# A nanobody against an SRPBCC family protein

The target is an SRPBCC family protein from Actinomycetota.

Target sequence: MDIRVDVELPCAIDAVLPLINDLTQYPQWMGLVHAVVPEANNQAWQVELRGKIGPFARSKRLRMMQVETSEPHHVRFERQENDGRSHSVWVLDAQVTEVGSASTLNMTLHYGGRLFSNVVERALHDEIEASKQRLRELVAQ

Starting nanobody, numbered sequentially along the chain: QLQLVESGGGLVQAGGSMRLSCAASRNIRYLQVGWHRQAPGKQRELVAKILYRSPTYADSVKGRFTISRDNTKNTVYLQMNSLKVEDTAVYYCAAYSYSSNKYYWGQGTQVTVSS

Computed backbone of the complex, before any changes:
Amino acid sequence: MDIRVDVELPCAIDAVLPLINDLTQYPQWMGLVHAVVPEANNQAWQVELRGKIGPFARSKRLRMMQVETSEPHHVRFERQENDGRSHSVWVLDAQVTEVGSASTLNMTLHYGGRLFSNVVERALHDEIEASKQRLRELVAQ
Amino acid sequence: QLQLVESGGGLVQAGGSMRLSCAASRNIRYLQVGWHRQAPGKQRELVAKILYRSPTYADSVKGRFTISRDNTKNTVYLQMNSLKVEDTAVYYCAAYSYSSNKYYWGQGTQVTVSS
Repeated sequence: MDIRVDVELPCAIDAVLPLINDLTQYPQWMGLVHAVVPEANNQAWQVELRGKIGPFARSKRLRMMQVETSEPHHVRFERQENDGRSHSVWVLDAQVTEVGSASTLNMTLHYGGRLFSNVVERALHDEIEASKQRLRELVAQ
Repeated sequence: QLQLVESGGGLVQAGGSMRLSCAASRNIRYLQVGWHRQAPGKQRELVAKILYRSPTYADSVKGRFTISRDNTKNTVYLQMNSLKVEDTAVYYCAAYSYSSNKYYWGQGTQVTVSS
């Protein structure tokens, strides 16, 4: 299942990159991301997801690692636990592109589980739209 | 091309307060800005940083130190309260650009906390 976060931002790319490339900054704008704590090596992060309904109604903790990408301003974080157990797949993939004086964010949150109900999907959509607006407000001021 | 100049350091009694300032030569609105410190014989360590409205503090200073910024003056502040002898260090202003992956450093200001 893929959750899309696609938004056009009326700002230079320099304003956007910190909020996308650094997982510890996501709680400022992405409502699904409640907390992010870096591990000492800065190659992995303890991420707490929290939402209002569905699989996110309770806190869900993920260990995320940054994996290499080939494109400029492209980041990819993948769930990689270190406990030897099988876990659901989570991928955050984001590309920031500058066009003129504006920037575009194209982000996909991939979850390897079942599709959500229509009620949960609508709630996630509303959370994503609110997150886009918070992002616009941060970079505008 | 970014210059950072610290001020406000000096001598203070334990339990006292002090405010550091860092003047930047240009707009720092979307840079991660903050303070690091280096005590004698120790490695430089993060004290506090801020990006937009999200501050981060080292555990050793939480509840005592407050980072803030005034983007209209291109200035970053560190308010230090309840100072301890262990806070004695050279304090460096720093800025990080995610687009260039580059740190910019000030020259440092000495803070000395006497018992």

Every structure and effect described here is predicted, and none comes from a binding measurement.

## The CDR2 loop

The first design makes two changes to the starting binder, p.Tyr52Asn and p.Arg53His. Binder Tyr52 hydrogen-bonds to the backbone of target Ala15 and rests against Leu19 and Leu138, while the backbone of binder Arg53 bonds to target Gln28. Together, the changes are expected to reduce affinity sharply. No reliable bound structure emerges, and neither change can be blamed alone. The starting sequence remains the template, the best design so far, on which the next is built.

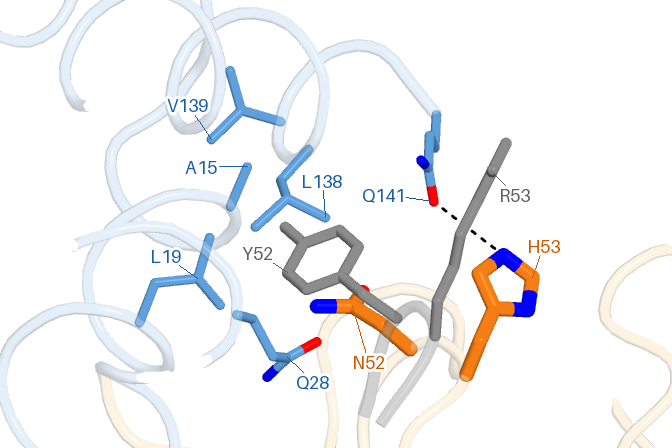
The changes p.Tyr52Asn and p.Arg53His near target Ala15, Leu19, Gln28 and Leu138, with old side chains gray, new ones orange and target residues blue. Each close-up shows one of several predicted models, with close polar atoms joined by dashes; the text counts only contacts that most of the models share.

Next comes p.Leu51His. The binder's leucine lies against target Pro18 and Gln25, and its backbone hydrogen-bonds to Gln28. Histidine is expected to hurt badly. The binder cannot be placed with confidence, so we can only suppose that a polar ring suits this spot less well than an aliphatic side chain.

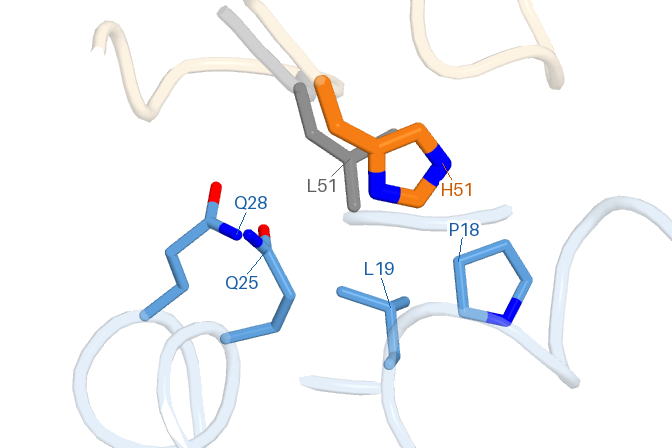
The change p.Leu51His beside target Pro18, Leu19, Gln25 and Gln28.

With p.Arg53Tyr, the design replaces the binder arginine whose backbone bonds to target Gln28. This is expected to reduce affinity greatly, and the binding geometry becomes uncertain. Tyrosine could offer the same backbone bond, so that contact does not explain the loss.

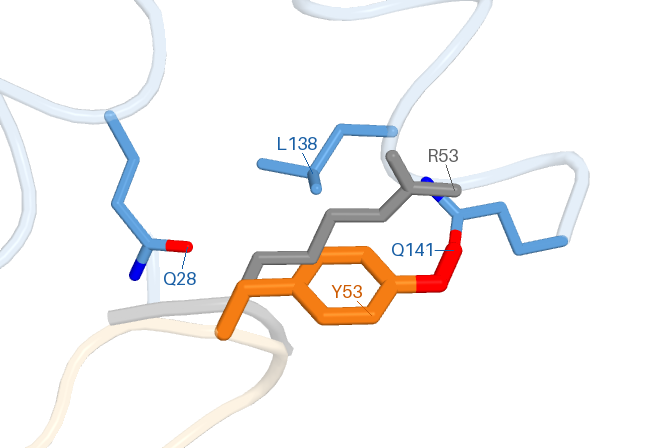
The change p.Arg53Tyr with target Gln28, Leu138 and Gln141.

The change p.Tyr52Trp enlarges the ring that contacts target Ala15, Leu19 and Leu138. It is expected to hurt severely, and yields no trustworthy complex. Tryptophan is bulkier and lacks tyrosine's hydroxyl, and either difference could spoil the fit.

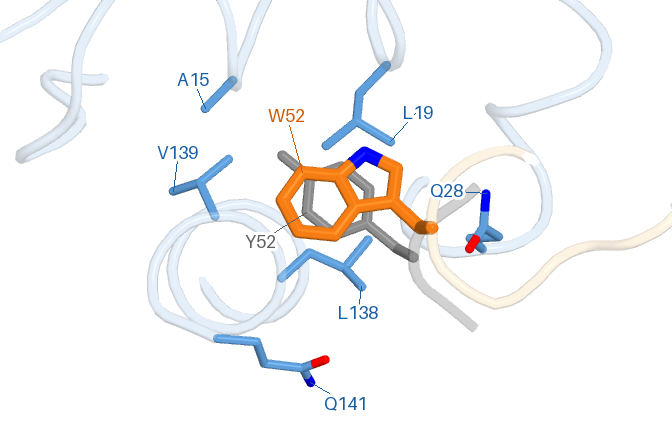
The change p.Tyr52Trp among target Ala15, Leu19, Leu138 and Val139.

In p.Leu51Val, a shorter side chain replaces the leucine touching target Pro18, Gln25 and Gln28. Valine is expected to enhance affinity, and this design becomes the template. Binder Val51 keeps contact with target Gln25, and binder Tyr52 now reaches target Pro18, although binder Arg29 loses its bond to the backbone of target Leu138. A smaller aliphatic neighbor may let the tyrosine settle against the proline.

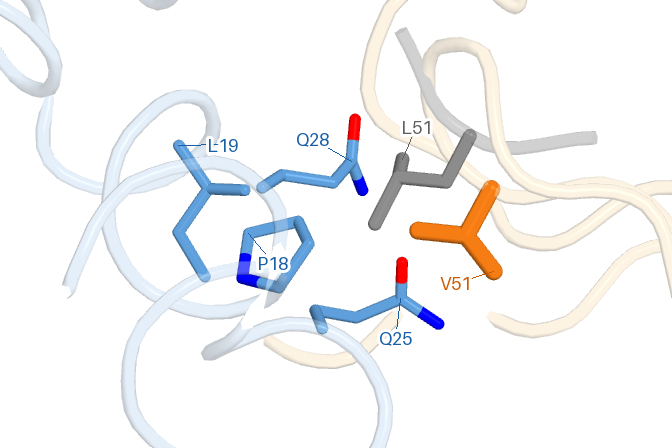
The change p.Leu51Val beside target Pro18, Leu19, Gln25 and Gln28.

## Contacts across CDR1, CDR2 and CDR3

One design pairs p.Arg29Gln with p.Tyr98Leu. In CDR1, Arg29 touches target Gln141 and bonds to its backbone. In CDR3, Tyr98 covers target Leu17, Pro18 and Asp22, and hydrogen-bonds to the aspartate. The pair is expected to reduce affinity steeply and is dropped. Losing a broad aromatic face could matter, but there is no dependable structure to inspect, and the two effects cannot be separated.

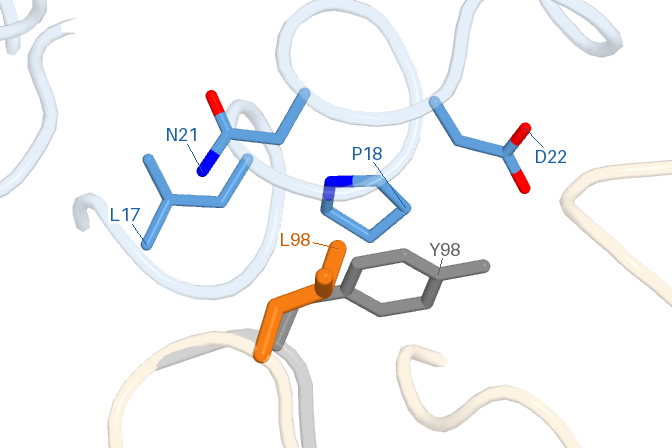
The change p.Tyr98Leu, overlaid on the template's pose, with target Leu17, Pro18, Asn21 and Asp22.

The change p.Ser54Val alters a small CDR2 residue that leans on target Gln28. It is expected to help, and joins Val51 in the template. Binder Val54 touches both Gln25 and Gln28 of the target. Elsewhere, binder Tyr98 meets target Asn21, and backbone hydrogen bonds link binder Val51 to target Gln25 and binder Ser99 to target His73. Valine's branched side chain probably fits against the glutamines' methylene groups, helping the loops sit more snugly.

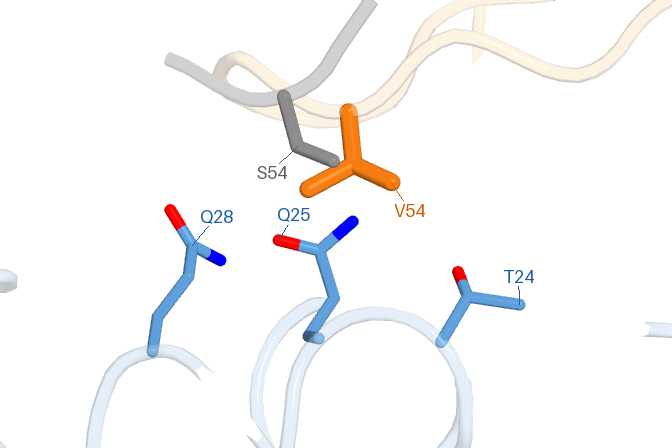
The change p.Ser54Val next to target Thr24, Gln25 and Gln28.

Two binder tyrosines change in p.Tyr30Phe and p.Tyr52Ser. The first lies against target Asp14 and Ala15, while the second bonds to the Ala15 backbone and contacts Pro18 and Leu19. This design is expected to hurt considerably. Binder Phe30 keeps the old contacts, but Ser52 only grazes the target, and the bond from binder Ser99 to target His73 disappears. The missing ring at position 52 is the likelier cause, though it is not tested separately.

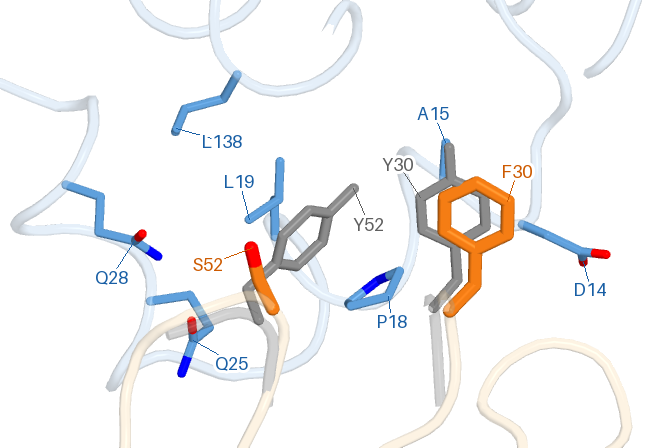
The changes p.Tyr30Phe and p.Tyr52Ser with target Asp14, Ala15, Pro18 and Leu19.

The change p.Tyr103Glu puts a negative charge at a CDR3 position with no persistent target contact. Affinity is expected to stay about the same, and the template is kept. Glutamate finds no steady partner either, which probably explains the indifference.

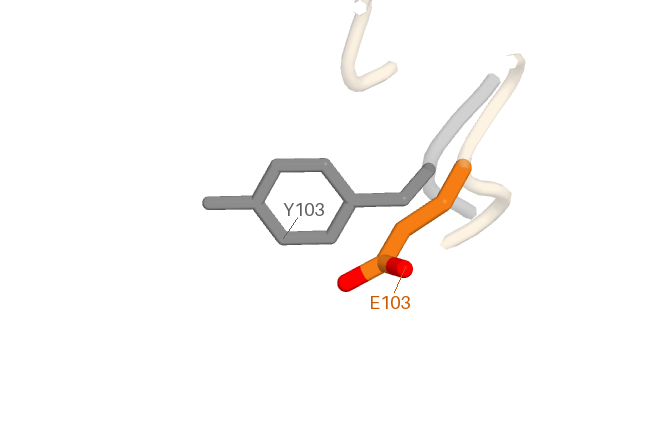
The change p.Tyr103Glu, with no target residue near enough to draw.

Now p.Tyr52Trp is tried on the template carrying both valines, where the tyrosine contacts target Ala15, Pro18 and Leu19. Here too it is expected to reduce affinity greatly. Of those contacts, tryptophan retains only Leu19, and binder Ser99 loses its bond to target His73. Aromatic character alone seems insufficient: tyrosine's shape apparently lets it pack and hydrogen-bond at once.

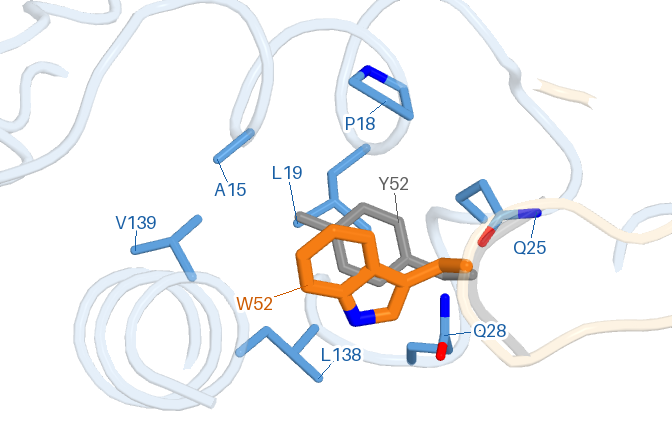
The change p.Tyr52Trp among target Ala15, Pro18, Leu19 and Gln25.

## CDR3 and the surface around target Asp14

The next design combines p.Arg29Gln with p.Ser99Leu. Binder Arg29 bonds to the backbone of target Gln141, and binder Ser99 bonds to target Asp14 and His73. The combination is expected neither to help nor to hurt, and is not adopted. Binder Gln29 scarcely reaches target Gln141, while binder Leu99 settles against target Leu17. That hydrophobic contact may offset the lost bonds, along with contacts lost at target Asn21 and Gln25. Tolerance of Gln29 here also casts suspicion on Leu98 in the earlier pair of binder changes.

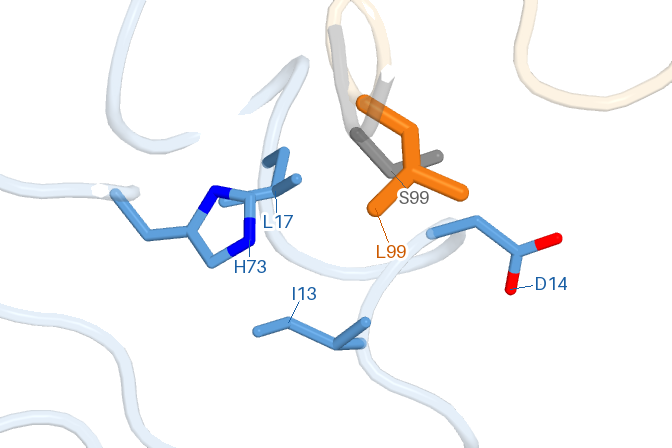
The change p.Ser99Leu near target Ile13, Asp14, Leu17 and His73.

With p.Ser99Arg, a long, positive side chain replaces the serine bonded to target Asp14 and His73. Little change in affinity is expected, so the template keeps serine. Arginine forms salt bridges with target Asp14 and Glu98 and touches Ile13, while binder Arg53 loses a hydrogen bond to target Gln141. Salt bridges carry costs in shedding water and immobilizing side chains, which may cancel their benefit here.

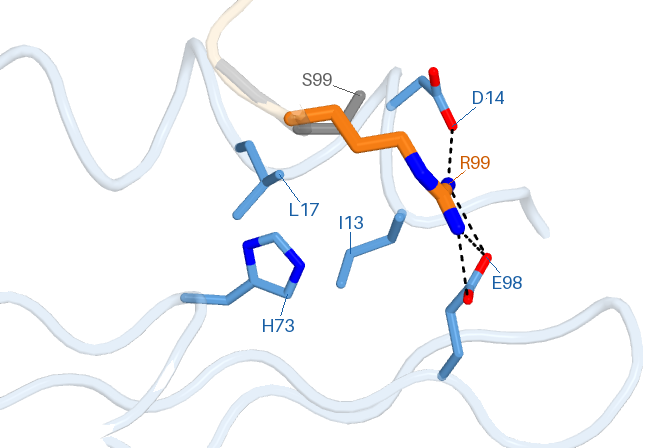
The change p.Ser99Arg near target Ile13, Asp14, His73 and Glu98.

Another design joins p.Tyr98Phe to p.Ser99Arg. In the template, binder Tyr98 lies over target Leu17, Pro18 and Asn21, and binder Ser99 bonds to target Asp14 and His73. The pair is expected to enhance affinity, and both changes enter the template. Binder Phe98 keeps the ring's contacts and adds target Asp22, while binder Arg99 bridges to target Asp14 and Glu98. Since arginine alone makes little difference, the gain appears to require phenylalanine, either by itself or in cooperation with arginine. The replaced tyrosine no longer hydrogen-bonds to target Asp22, so removing its hydroxyl may allow closer packing at little cost.

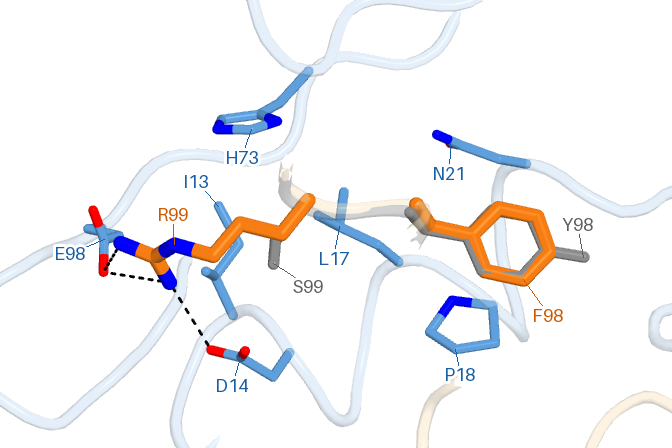
The changes p.Tyr98Phe and p.Ser99Arg with target Asp14, Leu17, Pro18, Asn21 and Glu98.

## CDR1 and CDR2 around target Ala15

The change p.Tyr30His swaps the binder ring resting on target Asp14 and Ala15. It is expected to leave affinity roughly unchanged, and tyrosine stays. Histidine touches the same residues, suggesting that a smaller ring serves adequately here.

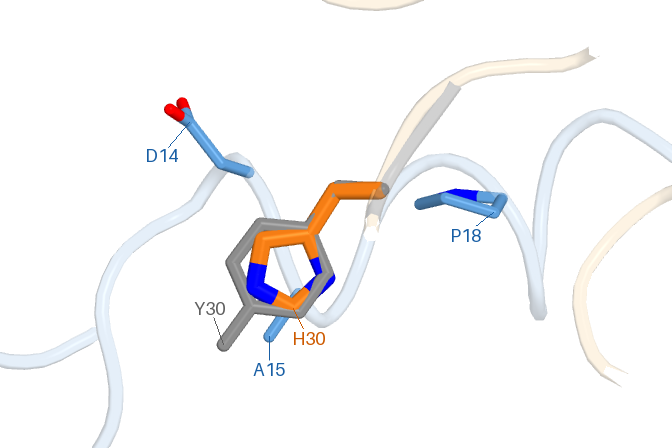
The change p.Tyr30His beside target Asp14, Ala15 and Pro18.

The changes p.Val51Met and p.Tyr52Met introduce adjacent flexible side chains. Binder Val51 contacts target Asp22 and Gln25, with a backbone bond to the latter, while binder Tyr52 engages target Ala15, Pro18 and Leu19. This design is expected to hurt greatly and is discarded. Binder Met51 touches target Pro18 and Gln25 without the backbone bond, and binder Met52 makes only glancing contact. Losing the tyrosine is a plausible cause, but either methionine could contribute.

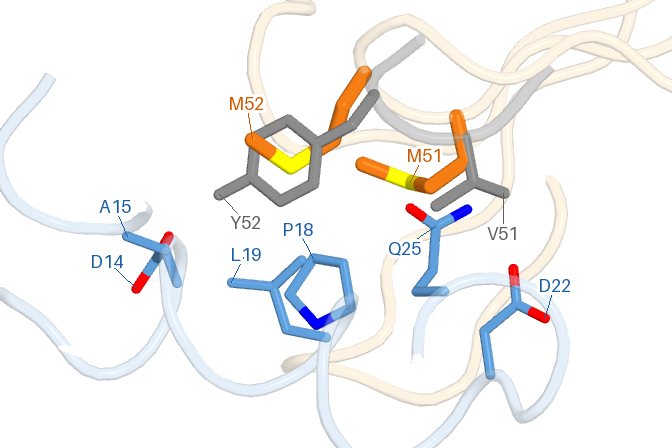
The changes p.Val51Met and p.Tyr52Met with target Ala15, Pro18, Leu19, Asp22 and Gln25.

## The whole interface

The best design carries p.Leu51Val, p.Ser54Val, p.Tyr98Phe and p.Ser99Arg. Together they are expected to enhance affinity greatly over the start, and the interface is predicted with confidence.

Final sequence: QLQLVESGGGLVQAGGSMRLSCAASRNIRYLQVGWHRQAPGKQRELVAKIVYRVPTYADSVKGRFTISRDNTKNTVYLQMNSLKVEDTAVYYCAAYSFRSNKYYWGQGTQVTVSS

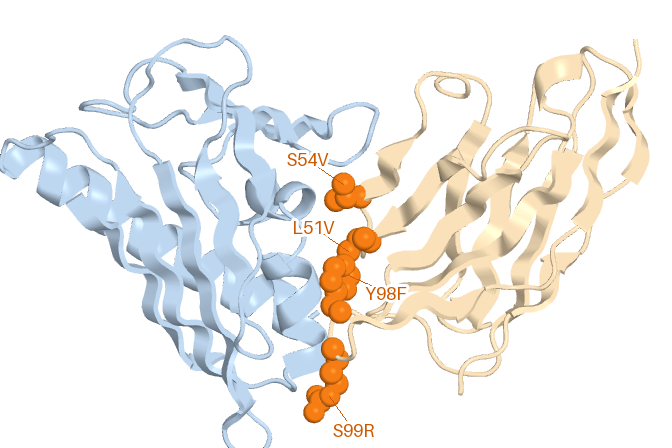
The final complex, with the target pale blue, the binder pale orange and side chains that differ from the start as orange spheres.

The predictions favor two binder rings against the target's helical surface around Pro18: tyrosine at 52, which also bonds to the backbone of target Ala15, and phenylalanine at 98. They favor compact valines at binder positions 51 and 54, beside target Gln25. Arginine at binder position 99 complements target Asp14 and Glu98, though a gain appears only alongside binder Phe98. There is more latitude at binder position 30, which accepts histidine, and at 103, which accepts glutamate.

The predictions argue against replacing binder Tyr52, even with tryptophan, and against histidine at 51 or tyrosine at 53. Leucine at 98 and methionine at 51 also warrant caution, although each appears only in combination with another change.